# Editing a minibinder against a Bacilli response regulator

A methionine on a helix of the target, a response regulator from Bacilli, offers its flexible, nonpolar side chain to the first helix of an 86-residue minibinder. The binder's second helix lies across nearby leucines and reaches the adjoining loops.

Target sequence: MKLLVAEDQSMLRDAMCQLLLMEESVSTIDQAGNGEEAIAILSNKAIDVAILDVEMPILSGLDVLEWVRKYQNVKVIIVTTFKRSGYFQRAIRSNVDAYVLKDRSVADLMKTIQKVLSGGKEYSPELMENVISNPLSEQEIKILSLIAQGKTSKEIACTLFLSNGTVRNYTSNIFDKLGVNNRLEALKIAREKDWL

Starting binder: SLEFLRKQTEQVKRVAAAEGLSIETLRLNAILGIEMAERLFPPSTPGLREVQEAARRAINSEDEADYDRFFSLLLRFVRKKEAEAQ

Here is the predicted structure of the unmutated complex.
Amino acid sequence: MKLLVAEDQSMLRDAMCQLLLMEESVSTIDQAGNGEEAIAILSNKAIDVAILDVEMPILSGLDVLEWVRKYQNVKVIIVTTFKRSGYFQRAIRSNVDAYVLKDRSVADLMKTIQKVLSGGKEYSPELMENVISNPLSEQEIKILSLIAQGKTSKEIACTLFLSNGTVRNYTSNIFDKLGVNNRLEALKIAREKDWL
Amino acid sequence: SLEFLRKQTEQVKRVAAAEGLSIETLRLNAILGIEMAERLFPPSTPGLREVQEAARRAINSEDEADYDRFFSLLLRFVRKKEAEAQ
């Protein structure tokens, strides 16, 4: 099989590729340090599976996934160290083939690759748990993140190009959804659930 | 290869000393490093168990000192195996 590995940290990328090349079923690996390089490789070479880190400079792994879904039929595995529900929701909307934690062994990654090539899907249970239990929309998470930074409703409104009244309505909805009465309680839940 | 593992381990230690590395980056490098050692050597290889125990401790830790100990033990193990192969 022909792989693309996109990871901005060269030490991690080199080590991952070395371990993958020890697998007899892997014939070639093309490497990218960012999403722009990844798209260039995908445009010019036959790739069976693209393994993309979420957080890369220039274009993210999610940006590359969305590009692939418009223009190609390549299998896409997103790897991440973060349990951010917004990233997972975006990947699911783009019909990602796998969305897994990056702190797994390369042997486990090879099992995911085989599953994806056979038409299967794989999502790490930890990432699914955060999404299933998170009642907040993407906009509500953005507002709660700005609250965590100490921003006032007026500052949030300015940042998001919303009215002050609209921000207050979002904040009230966040509190209702979480069953809390104030900002401190909302932030405690969001931090415990790793939503921010 | 054993040479790749030595060079990779030296690079991790060098960058950690010069710029610092996050616990996340140290953990990912430790996971990959011990996996590579386990693929290069049979489980019964003398000295490997000590390195494996240090890896498990480090991967479950937020303390940079546990990572320093692991990478130092891994590097010493690799260098010893290189010397034995000559």

Every structure and binding outcome here comes from prediction, and none has been measured. Edits are always to the binder, and each design is compared with the working design, the best one so far.

## 1. N29H/R76E

N29, on helix 2, only grazes target M11 and L12, while R76, on helix 4, has no lasting target contact. The pair is predicted to improve binding, and both edits enter the working design. H29 packs against target M11 and L12, and binder M36 gains contact with target Q18. The larger ring probably fills this patch better, though its effect is not separated from that of R76E.

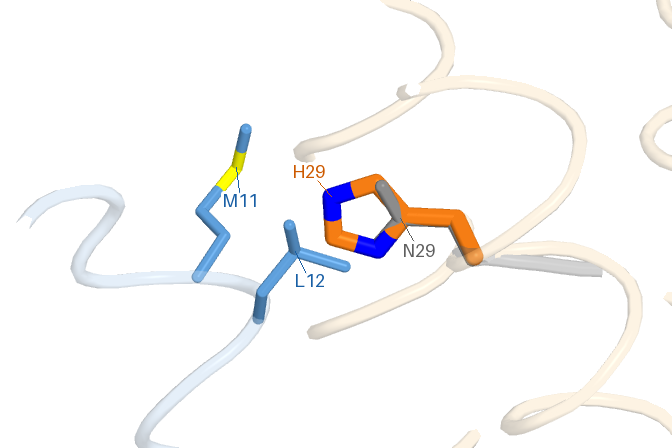
N29H beside target M11 and L12, with the old side chain in gray, the new one in orange and target residues in blue. Only one of the repeated predictions is pictured each time, with dashes for its possible hydrogen bonds; a bond that most other predictions lack is treated as absent in the text.

## 2. E35Q

E35, on helix 2, lies against target L19, S105 and V106 and hydrogen-bonds to the backbone of V106 and A107. Predicted binding is sharply reduced, and no reliable pose emerges. Glutamine is similar in size but neutral, which suggests that this stretch of backbone needs a charged hydrogen-bond acceptor.

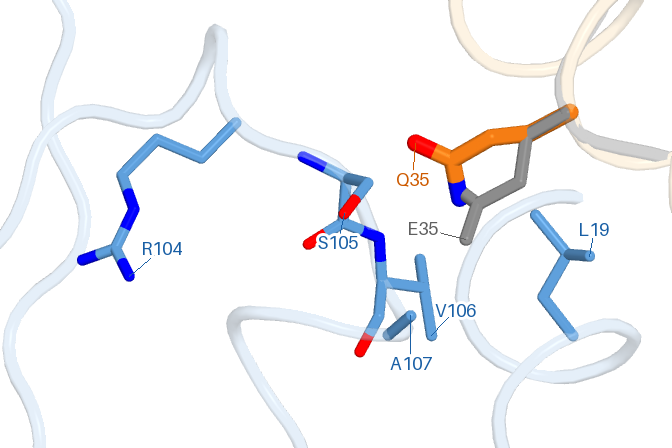
E35Q overlaid on the earlier pose, with target L19 and R104 to A107.

## 3. L28Y/E35D

L28, on helix 2, touches target L12, K102 and D103, and binder E35 holds the backbone of target V106 and A107. The calculation disfavors the pair. Y28 trades target D103 for M16, while D35 keeps the bond to target V106 but loses the one to A107. The shorter acid may lack reach, although the tyrosine could also contribute.

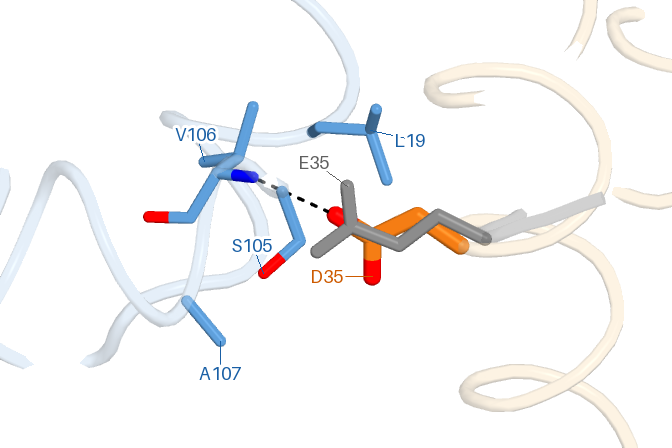
E35D with target L19, S105, V106 and A107.

## 4. R39L/L40S

On helix 2, R39 rests on target L19 and M22, hydrogen-bonds to the L19 backbone and forms a salt bridge with target E23. Its neighbor L40 just brushes target M22. These edits are predicted to impair binding severely, leaving the binder without a dependable placement. Leucine cannot make arginine's polar bonds, and serine may also weaken the helix.

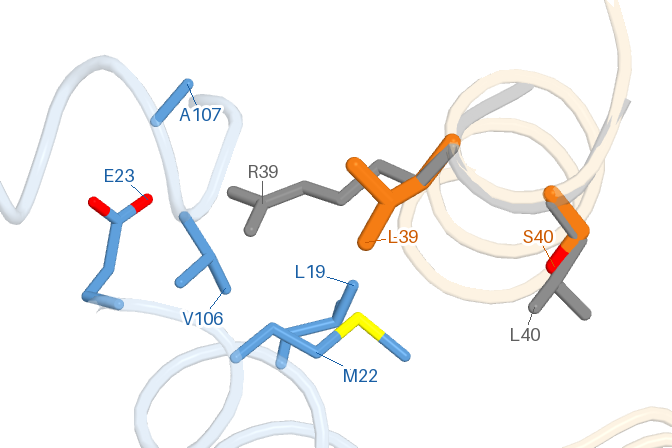
R39L/L40S overlaid on the earlier pose, near target L19, M22 and E23.

## 5. E24D/H29Y

E24, on helix 2, touches and hydrogen-bonds to target T81, and binder H29 covers target M11 and L12. The design is strongly disfavored by the calculation. Y29 keeps the histidine's partners, but D24 loses target T81. Binder L32 gains target M16, while binder V15, T25 and M36 lose target M11, Q9 and Q18, respectively. The shorter acid, the bulkier ring or both may disturb the fit.

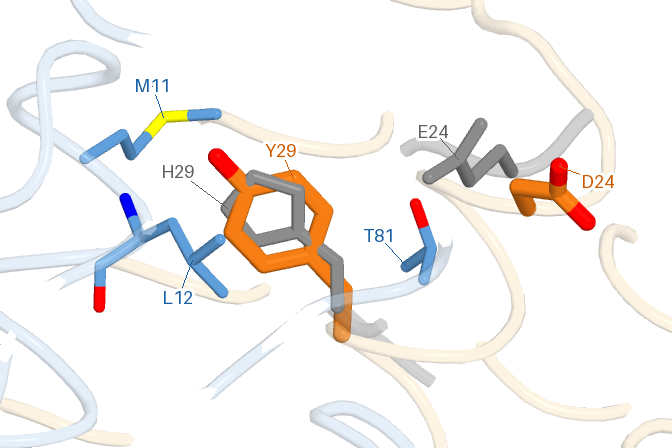
E24D/H29Y with target M11, L12 and T81.

## 6. M36Y/R39V

M36, on helix 2, sits against target Q18 and L19, and binder R39 engages target L19, M22 and E23. Predicted binding is greatly reduced, with no trustworthy pose. Valine cannot form the salt bridge, and a rigid tyrosine may fit poorly where methionine can bend.

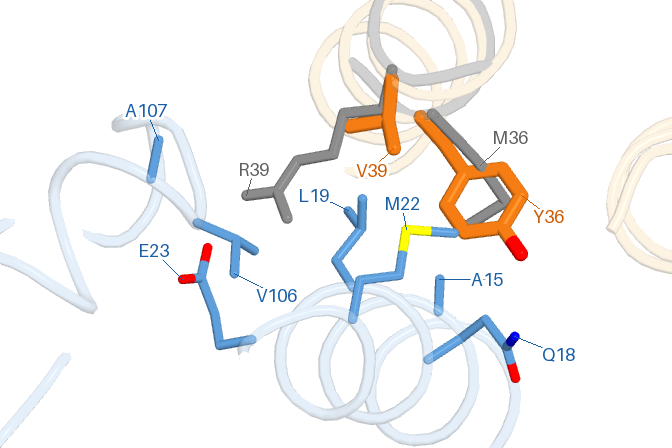
M36Y/R39V overlaid on the earlier pose, near target Q18, L19, M22 and E23.

## 7. M36Q/L40F

M36 contacts target Q18 and L19, whereas L40 only skims target M22. The calculation strongly disfavors this combination and cannot place the binder with confidence. A polar amide may cover target L19 poorly, or phenylalanine may crowd the edge of the site, but neither edit is tested alone.

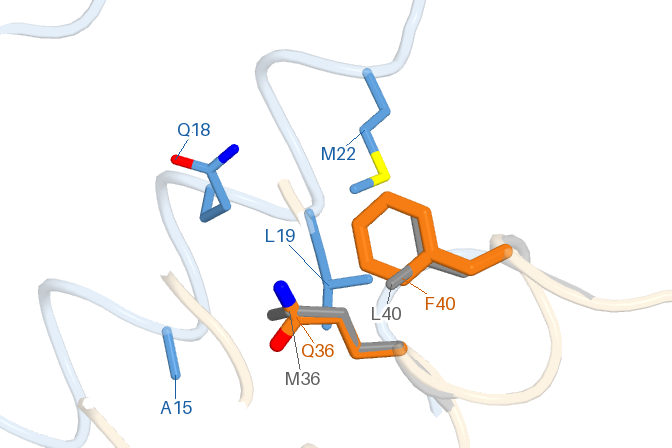
M36Q/L40F overlaid on the earlier pose, with target A15, Q18, L19 and M22.

## 8. R39V

R39, which meets target L19, M22 and E23, is now replaced on its own. The edit is predicted to impair binding. V39 retains only the packing against target M22, so losing the salt bridge and the target L19 contacts is the likely cost. The larger drop in design 6 suggests that M36Y does further harm there.

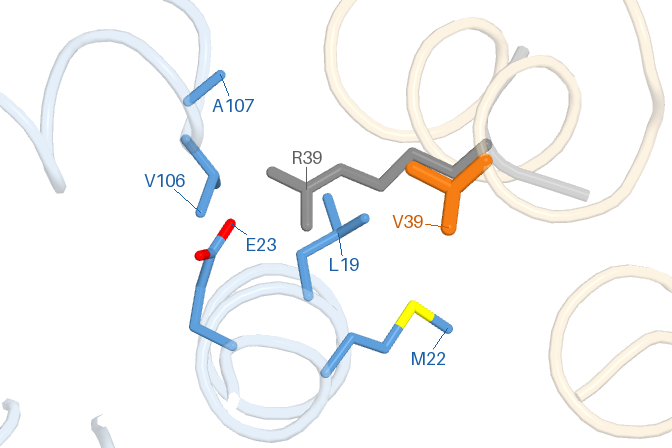
R39V near target L19, M22 and E23.

## 9. F4Y/Q8K

On helix 1, F4 lies across target D14, A15 and Q18, and Q8 hydrogen-bonds to the backbone of target M11. Predicted binding is much reduced. K8 forms a salt bridge with target D14, but Y4 hardly reaches target Q18 and the pose shifts. Helix 2 gains some contacts while losing others with target Q9, T81 and K102. The new salt bridge apparently cannot make up for the displaced packing.

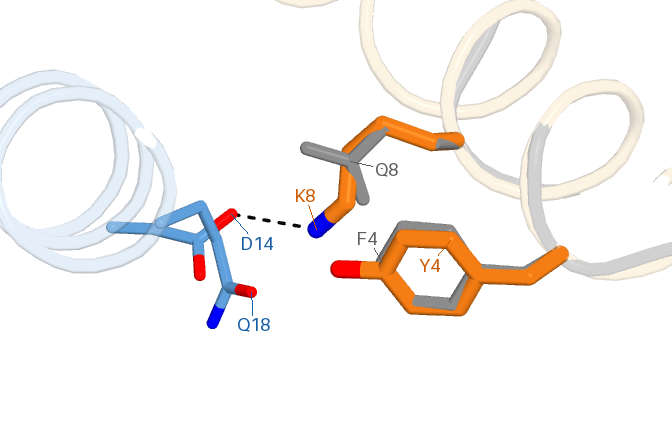
F4Y/Q8K with target D14 and Q18, the old binder overlaid on the new pose.

## 10. L32M

L32, on helix 2, rests on target A15 and L19. Methionine here is disfavored by the calculation. It keeps both partners and adds target L12, M16 and V106, so the contacts do not explain the result. One possibility is the cost of ordering a more flexible side chain.

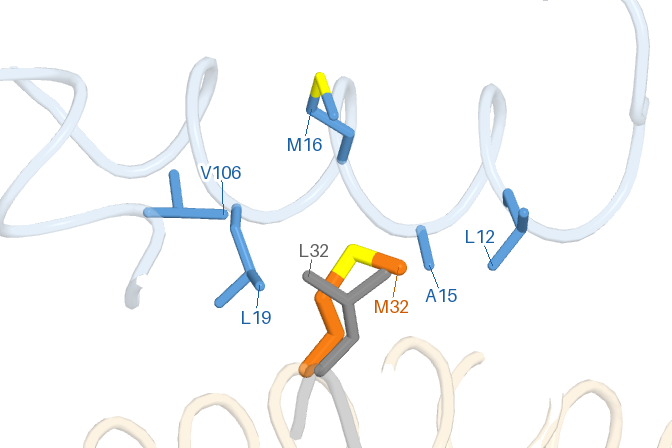
L32M among target L12, A15, M16, L19 and V106.

## 11. F4K/E35Q

F4 covers target D14, A15 and Q18, and E35 bonds to the backbone of target V106 and A107. Together the edits are predicted to impair binding greatly, and the pose becomes uncertain. E35Q alone has a similar effect in design 2, so little can be inferred about the lysine.

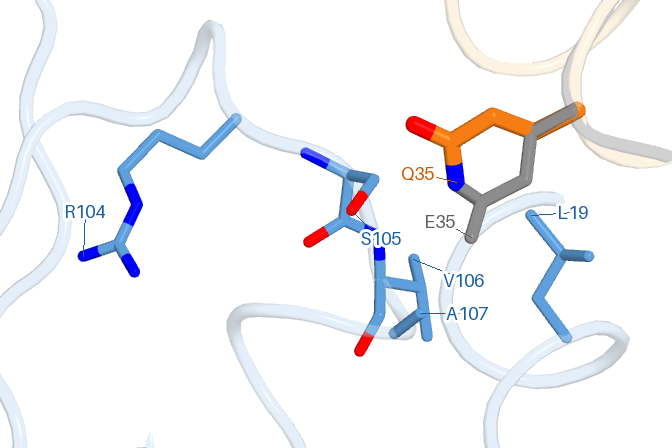
E35Q from this pair overlaid on the earlier pose, with target L19 and R104 to A107.

## 12. F4L

Only F4 changes, where its ring spans target D14, A15 and Q18. Predicted binding is reduced. L4 makes just a glancing contact with target Q18, and binder Q8 touches target A15 but loses its bond to the M11 backbone. Leucine seems to lack the breadth to cover this helix face.

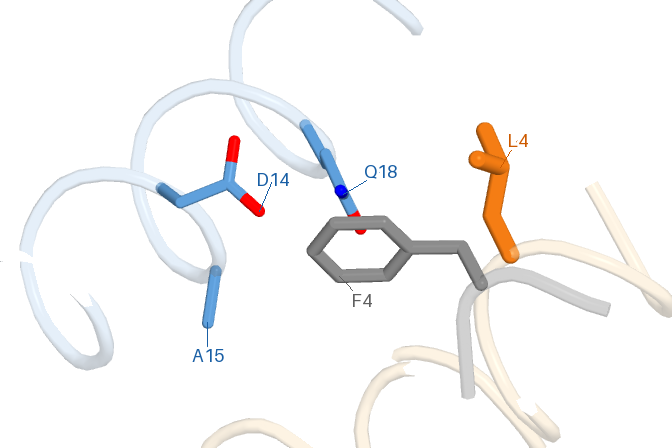
F4L with target D14, A15 and Q18.

## 13. L28M/L40Q

L28 sits among target L12, K102 and D103, while L40 lightly touches target M22. The calculation disfavors the design by a wide margin. In a shifted pose, M28 leaves the loop to lie against target L12, A15, M16, L19 and V106, and Q40 has no stable partner. Despite some new contacts elsewhere, binder F4 loses target D14 and A15. Methionine may pull the binder out of register, though L40Q could share responsibility.

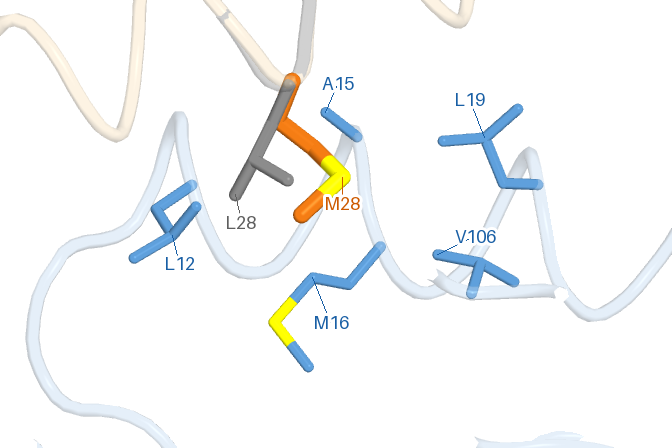
L28M with target L12, A15, M16, L19 and V106, the old binder overlaid on the new pose.

## 14. Q8H

Q8 links helix 1 to the backbone of target M11 through a hydrogen bond. Predicted binding is improved, and Q8H joins the working design. H8 packs against target A15 in place of that bond, and the bond from binder T25 to target Q9 also disappears. A ring settling over the small alanine may be worth more than these polar contacts, which compete with water.

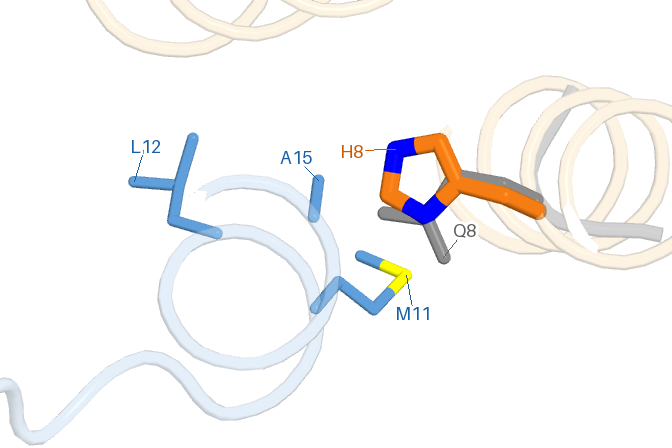
Q8H with target M11, L12 and A15.

## 15. E24M/R39M

E24 bonds to target T81, and R39 to target E23 and the L19 backbone. The pair is predicted to impair binding heavily, and no convincing pose is found. Methionine offers length without a charged tip, so the likely cause is the loss of polar anchoring at one or both ends of the helix 2 contact surface.

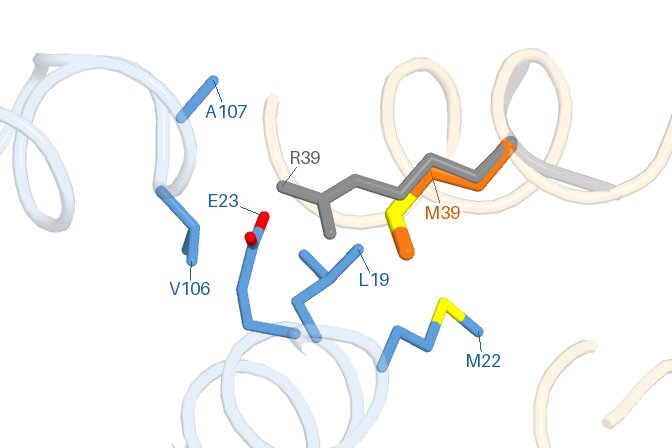
R39M overlaid on the earlier pose, near target L19, M22 and E23.

## 16. A18E/R56E

Neither A18, on helix 1, nor R56, on helix 3, keeps contact with the target. The design is favored by the calculation, and both edits are carried forward. The glutamates have no steady target partner either, although binder T25 regains its hydrogen bond to target Q9. Direct contacts at the edited positions do not explain the gain, which may reflect overall charge or a subtle change in the fold.

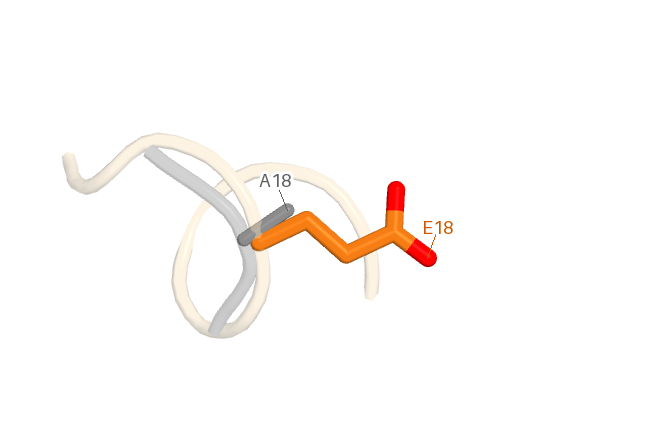
A18E, with no target residue near enough to be drawn.

## The final design

Design 16 is the best overall and carries Q8H/A18E/N29H/R56E/R76E. Its predicted binding is greatly improved over the start, and its interface is modelled with confidence.

Final binder: SLEFLRKHTEQVKRVAAEEGLSIETLRLHAILGIEMAERLFPPSTPGLREVQEAAERAINSEDEADYDRFFSLLLEFVRKKEAEAQ

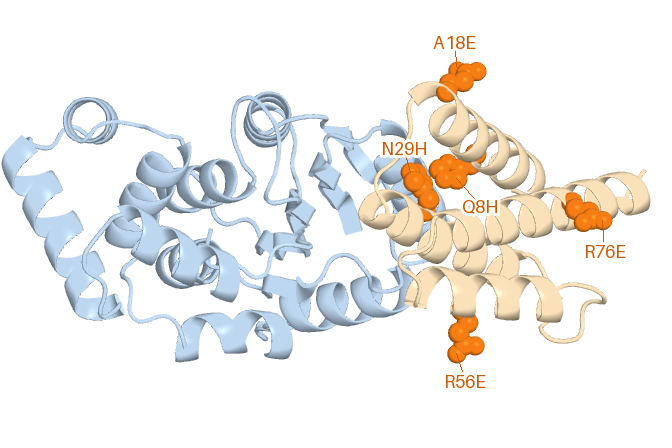
The final complex, with the target in pale blue, the binder in pale orange and side chains that differ from the start as orange spheres.

## What this target wants

The predictions favor a nonpolar center on binder helix 2, flanked by polar anchors. Single edits support glutamate at 35, facing the backbone of target V106 and A107, and arginine at 39, reaching target L19 and E23. Leucine is preferred to methionine at 32. Binder E24 against target T81, along with binder L28 and M36, also appears worth keeping, though that evidence comes from paired edits.

Along the target helix from M11 to Q18, the calculation favors rings on the binder: phenylalanine at 4, histidine at 8 and probably histidine at 29. It disfavors neutralizing E35, trimming R39 to valine and replacing F4 with leucine. Designs that shorten the interface acids or replace L40 also fare worse, always alongside another edit. Extra contacts are no guarantee of better predicted binding, particularly when they come with a shifted pose.